A lysine on one helix of the target, a helix-turn-helix transcriptional regulator from Pseudomonas, is contacted by both chains of the starting antibody Fv. Around it lie other basic residues and a hydrophobic patch. All structures and binding outcomes here are computational predictions, and none comes from an assay.

Target: MPTIAVRLKIERKRLELTQAEMAERCGISREIWCRYEQGKGLPGSEVLQAFLKAGGNVHFVLSGESPAEETLLIERFRACPKVLQDAILRALKTEH

Starting Fv: VH: QVQLVQSGAEVKKPGASVKVSCETSGYDFTFYELSWVRQAPGHGLEWMGWIIAYYSLKNYAQKLQGRVTMTTDTSTSTAYMELRSLRSDDTAVYYCARENEATSVRDYWGQGTLVTVSS VL: DIQMTQSPSSVSASVGDRVTITCRASQGDDYFLAWFQHKPGKAPKLLIYAADKLQSGVPSRFSGSGSGTDFTLTISSLQPEDFATYYCQQDDDSSLTFGQGTRLEIK

Binder residues are marked HC (heavy chain) or LC (light chain) and numbered sequentially along each chain; unmarked residues belong to the target. The parent is the best design so far.

## Variant 1

HC E99→D + HC S104→Q + LC D93→G leaves computed binding about the same. HC D99 keeps the K9 salt bridge, and HC Q104 hydrogen-bonds to K9 and the E37 backbone instead of Q38. LC G93 gives up the R12 salt bridge but holds R12 and K13 through its backbone. The starting design remains the parent.

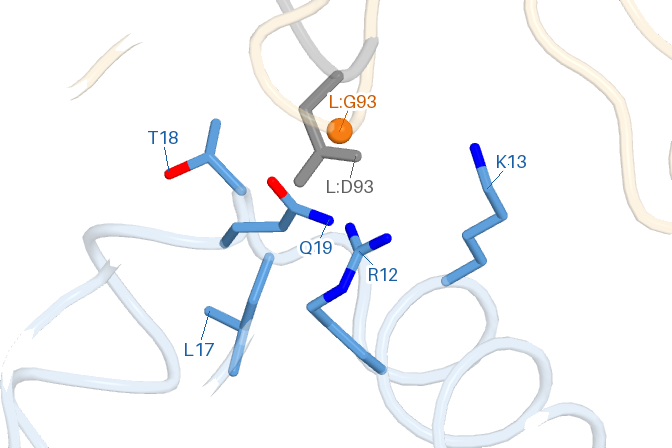
LC D93→G with R12, K13 and Q19, showing the old side chain in gray, the new in orange and target residues in blue. Only one of the repeated predictions is pictured each time, with dashes for its possible hydrogen bonds; the discussion ignores those that don't recur across predictions.

## Variant 2

LC D30→N + LC Y31→D + LC D93→N is predicted to bind worse. LC N30 lets go of R30, although LC D31 gains a salt bridge there. Neutral LC N93 retains only packing against Q19, and its lost bonds to R12 and K13 may outweigh that gain.

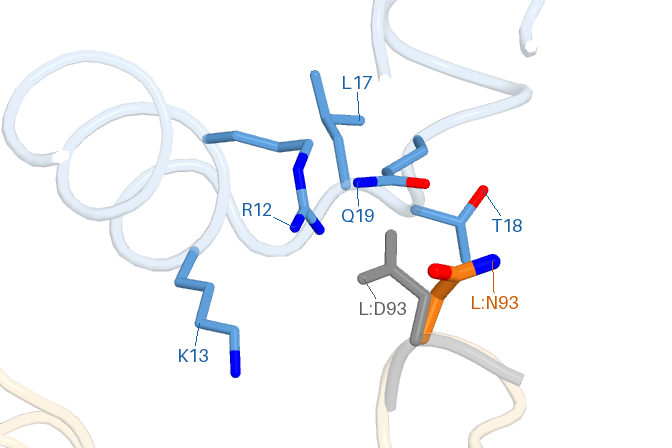
LC D93→N beside R12, K13, T18 and Q19.

## Variant 3

Computed binding goes down sharply with HC I52→S + HC Y55→K. In the parent, HC I52 only grazes the target, while HC Y55 rests against I10, R14 and A68 and hydrogen-bonds to E11. Lysine would replace that ring with a positive charge near R14, a plausible penalty, but the variant yields no reliable structure to check.

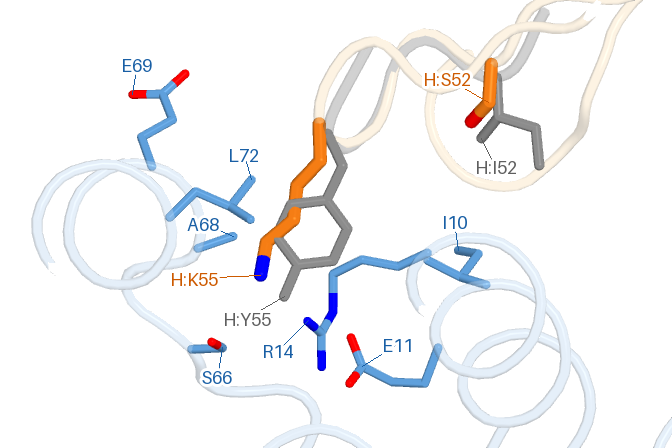
HC I52→S + HC Y55→K laid onto the parent's pose, near I10, E11 and R14.

## Variant 4

HC Y32→P + HC L57→F is predicted to be very harmful. The original residues cover V6 and the K13/R14 pair, respectively. Proline may distort CDR-H1, or phenylalanine may crowd the helix; the modelled complex is too uncertain to tell.

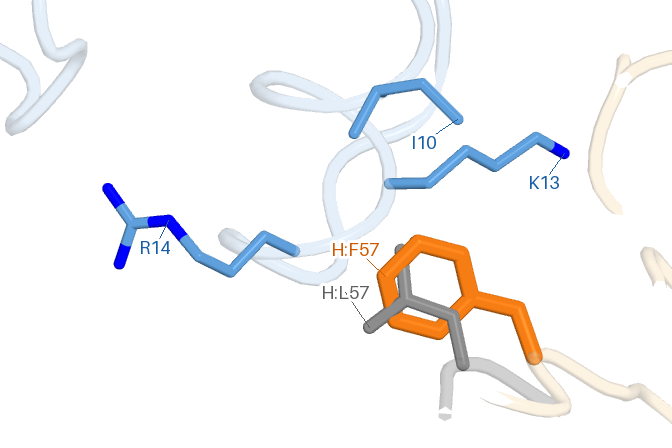
HC L57→F with I10, K13 and R14.

## Variant 5

HC Y54→F + HC E101→V is predicted to boost binding and becomes the parent. HC F54 stays against I10 and F60, and HC V101 adds Q38 to the V6 contact. Both substitutions remove polar groups beside hydrophobic residues, which probably makes burial easier, though neither is tested alone. Elsewhere, LC Y31 gains a hydrogen bond to Q38 and LC D93 a salt bridge to K13.

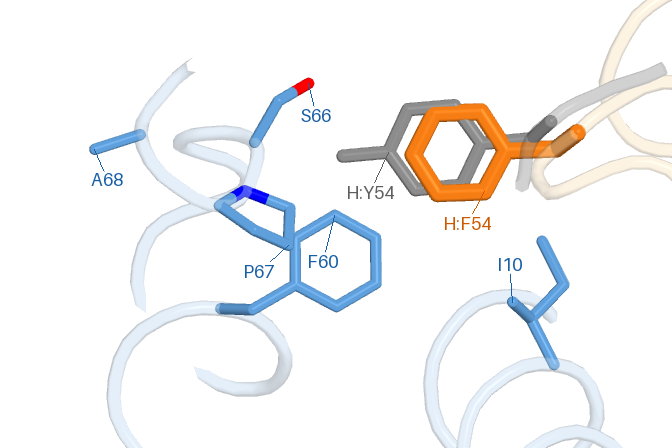
HC Y54→F among I10, F60, P67 and A68.

## Variant 6

With LC F32→L + LC D93→Y, computed binding goes down. Leucine loses the ring's contacts with R30 and C34, and neighboring LC Y31 releases Q38. LC Y93 reaches R30 but forfeits the salt bridges to R12 and K13 and the backbone bond to K13.

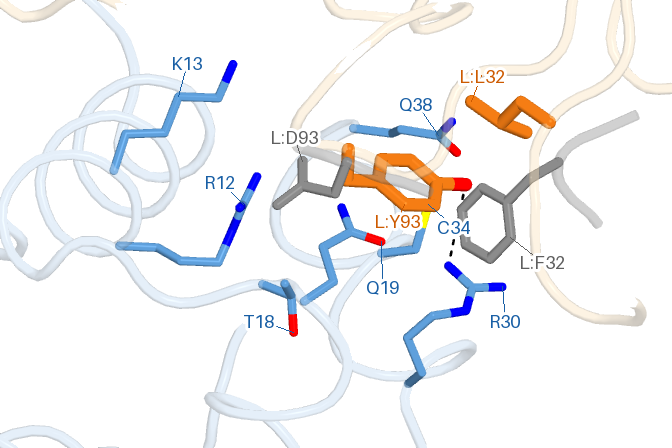
LC F32→L + LC D93→Y with R12, K13, R30 and C34.

## Variant 7

LC F32→R + LC D93→Q is predicted to diminish binding. LC R32 merely brushes the like-charged R30, and LC Y31 again loses Q38. LC Q93 hydrogen-bonds to R12, but the amide cannot form salt bridges and the backbone bond to K13 disappears.

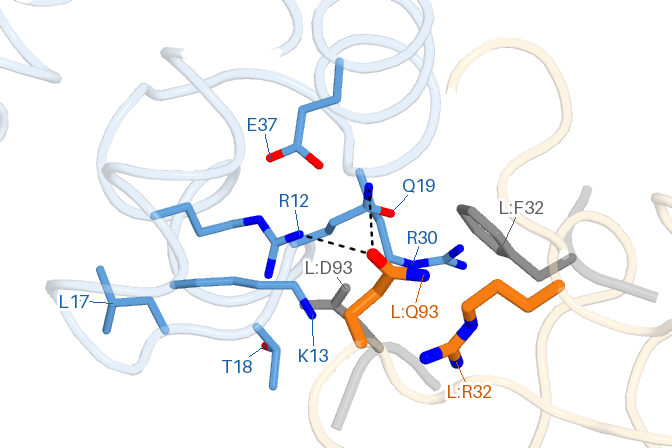
LC F32→R + LC D93→Q near R12, K13, Q19 and R30.

## Variant 8

The Fv carrying LC Y31→K + LC F32→A is predicted to bind worse. The two CDR-L1 rings cover R30, E31, C34 and Q38, whereas their replacements only skim R30. Losing both rings, or placing lysine near that arginine, may account for the drop.

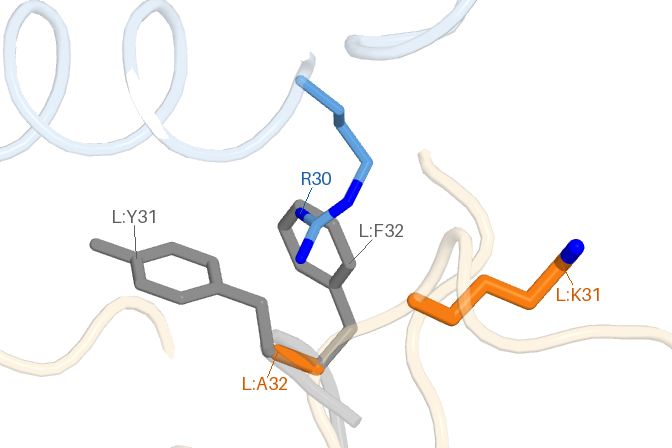
LC Y31→K + LC F32→A near R30, with the parent laid onto the new pose.

## Variant 9

HC E33→Q + HC S104→Q is predicted to be harmful. HC Q33 loses salt bridges to K9 and K13, while HC Q104 moves a hydrogen bond from Q38 to Q19. The missing charge is the likelier cause, since variant 1 tolerates HC Q104.

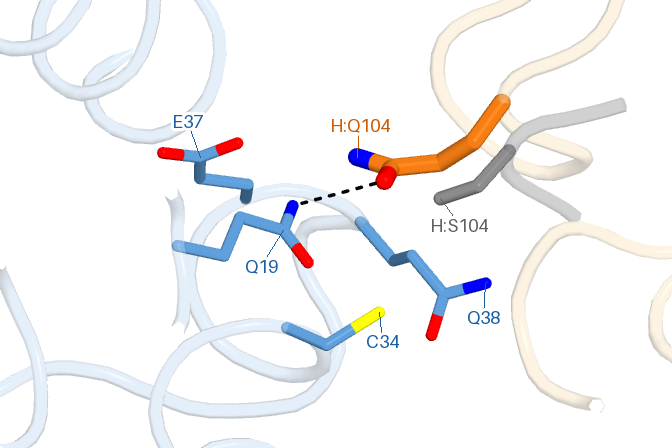
HC S104→Q beside Q19, E37 and Q38.

## Variant 10

HC E33→I + HC L57→P is predicted to bind far worse. Isoleucine cannot pair with K9 and K13, and proline abandons the leucine's packing against K13 and R14. Removing both charge pairing and nonpolar cover around K13 may explain the size of the loss.

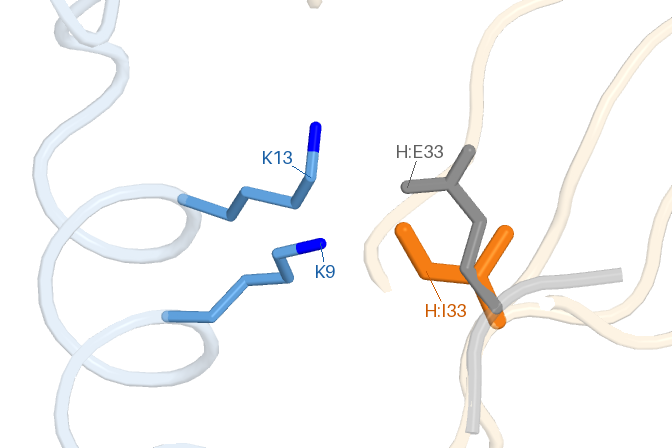
HC E33→I with K9 and K13.

## Variant 11

HC A102→E + LC Y31→S is predicted to be harmless, but brings no gain and is not kept. HC E102 preserves the K40 hydrogen bond, which uses the binder's backbone. LC S31 loses contact with E31, C34 and Q38, suggesting that the tyrosine is dispensable here.

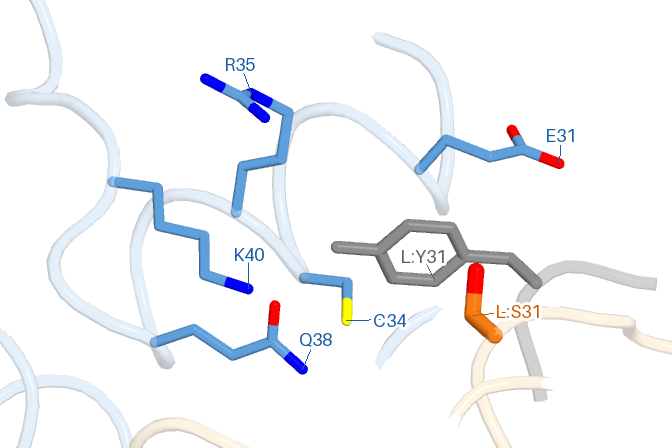
LC Y31→S near E31, C34 and Q38.

## Variant 12

Computed binding goes up with HC S56→G + HC S104→Q + LC D93→G, the new parent. HC G56, like the serine, makes no lasting contact, and HC Q104 bonds to Q19 instead of Q38. HC I52 and HC E99 gain packing against K13 and K9, respectively.

LC G93 sheds both salt bridges yet keeps the backbone bond to K13 that asparagine, tyrosine and glutamine lose, so backbone geometry may matter more here than charge. Two of these substitutions also occur in the neutral variant 1, and the source of the gain remains unresolved.

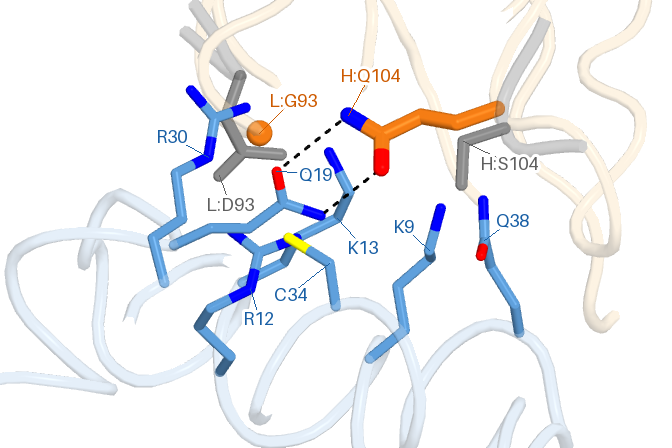
LC D93→G + HC S104→Q with R12, K13, Q19 and Q38.

## Variant 13

HC V105→S + LC S94→L is predicted to be helpful, and both substitutions are carried forward. Neither residue at HC 105 makes a stable target contact. Where LC S94 meets only T18, leucine spans K13, E16, L17 and T18. This broader packing is the likelier explanation, although an indirect effect on CDR-H3 is possible.

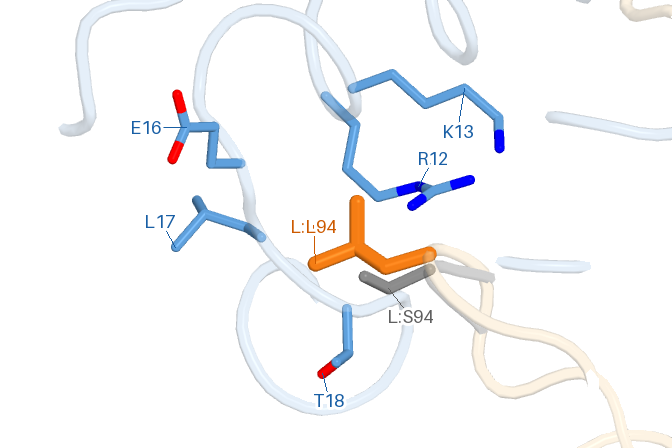
LC S94→L beside K13, E16, L17 and T18.

## Variant 14

HC Y32→I + LC D30→S is predicted to be neutral, and the parent stands. The substitutions remove contacts with V6 and A20, respectively, while the HC A102 backbone gains a bond to Q38. The lost contacts appear minor or readily offset.

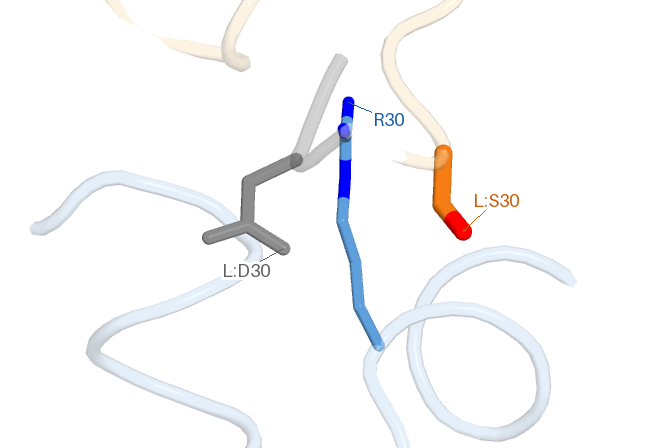
LC D30→S near R30, with the parent laid onto the new pose.

## Variant 15

Computed binding holds steady with HC V101→M + LC D92→S + LC L94→W, which is not adopted. HC M101 stays on V6, exchanging K9 for A5. LC S92 preserves the backbone bond to Q19, and LC W94 still covers K13, E16 and T18. Extra bulk seems to add little.

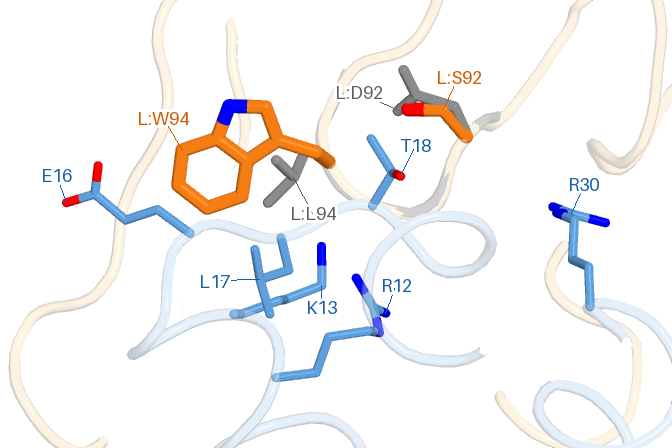
LC D92→S + LC L94→W with K13, E16, L17 and T18.

## Variant 16

HC F31→Y + LC F32→G is predicted to bind about as well as the parent, which is retained. HC Y31 keeps a ring against P2 and I10, and HC Y55 gains a hydrogen bond to S66. LC G32 loses C34 and Q38, which cautions against blaming variants 6 to 8 solely on the missing LC F32 ring.

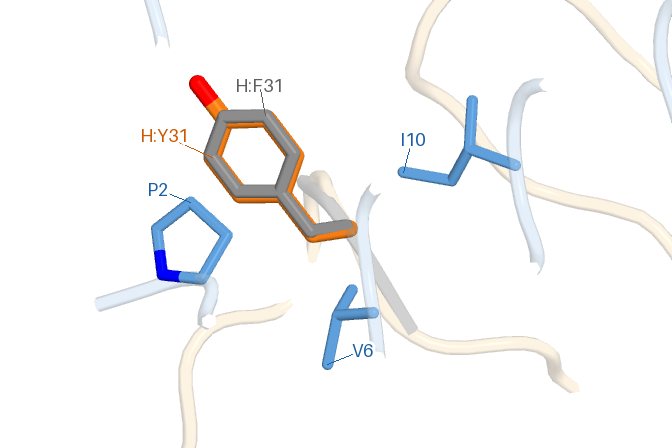
HC F31→Y beside P2, V6 and I10.

## What the predictions favor

The best design is variant 13, predicted to bind far better than the start. It carries HC Y54→F + HC S56→G + HC E101→V + HC S104→Q + HC V105→S + LC D93→G + LC S94→L.

Final Fv: VH: QVQLVQSGAEVKKPGASVKVSCETSGYDFTFYELSWVRQAPGHGLEWMGWIIAFYGLKNYAQKLQGRVTMTTDTSTSTAYMELRSLRSDDTAVYYCARENVATQSRDYWGQGTLVTVSS VL: DIQMTQSPSSVSASVGDRVTITCRASQGDDYFLAWFQHKPGKAPKLLIYAADKLQSGVPSRFSGSGSGTDFTLTISSLQPEDFATYYCQQDDGLSLTFGQGTRLEIK

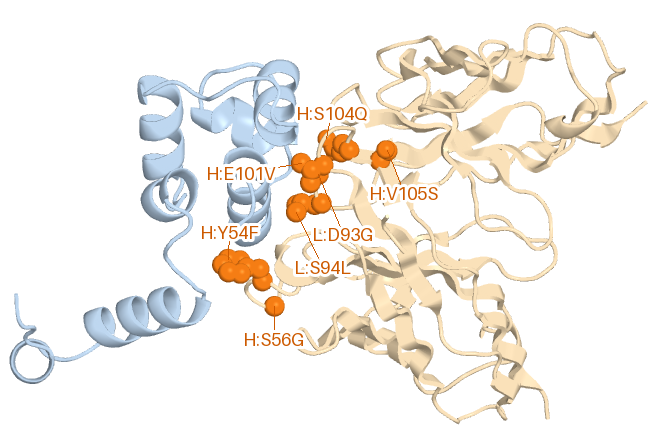
The final complex, with the target pale blue, the binder pale orange and side chains that differ from the start as orange spheres.

The predictions favor a binder that both pairs with the target's lysines and covers their hydrocarbon stems. Acids at HC 33 and HC 99 meet K13 and K9, while HC W50, HC I52, HC L57 and a large hydrophobic residue at LC 94 surround K13. The patch around V6, I10 and F60 suits aromatic rings at HC 31, HC 54 and HC 55 and a nonpolar side chain at HC 101. CDR-L3 supplies backbone hydrogen bonds to R12, K13 and Q19, with glycine at LC 93 fitting well.

Individual CDR-L1 side chains and the HC 32 ring appear more negotiable. Because substitutions always come in groups, the cautions are inferences: avoid neutralizing HC 33, placing lysine at HC 55, introducing proline at HC 32, replacing HC L57 with proline or phenylalanine, or choosing an LC 93 residue that loses the backbone bond to K13.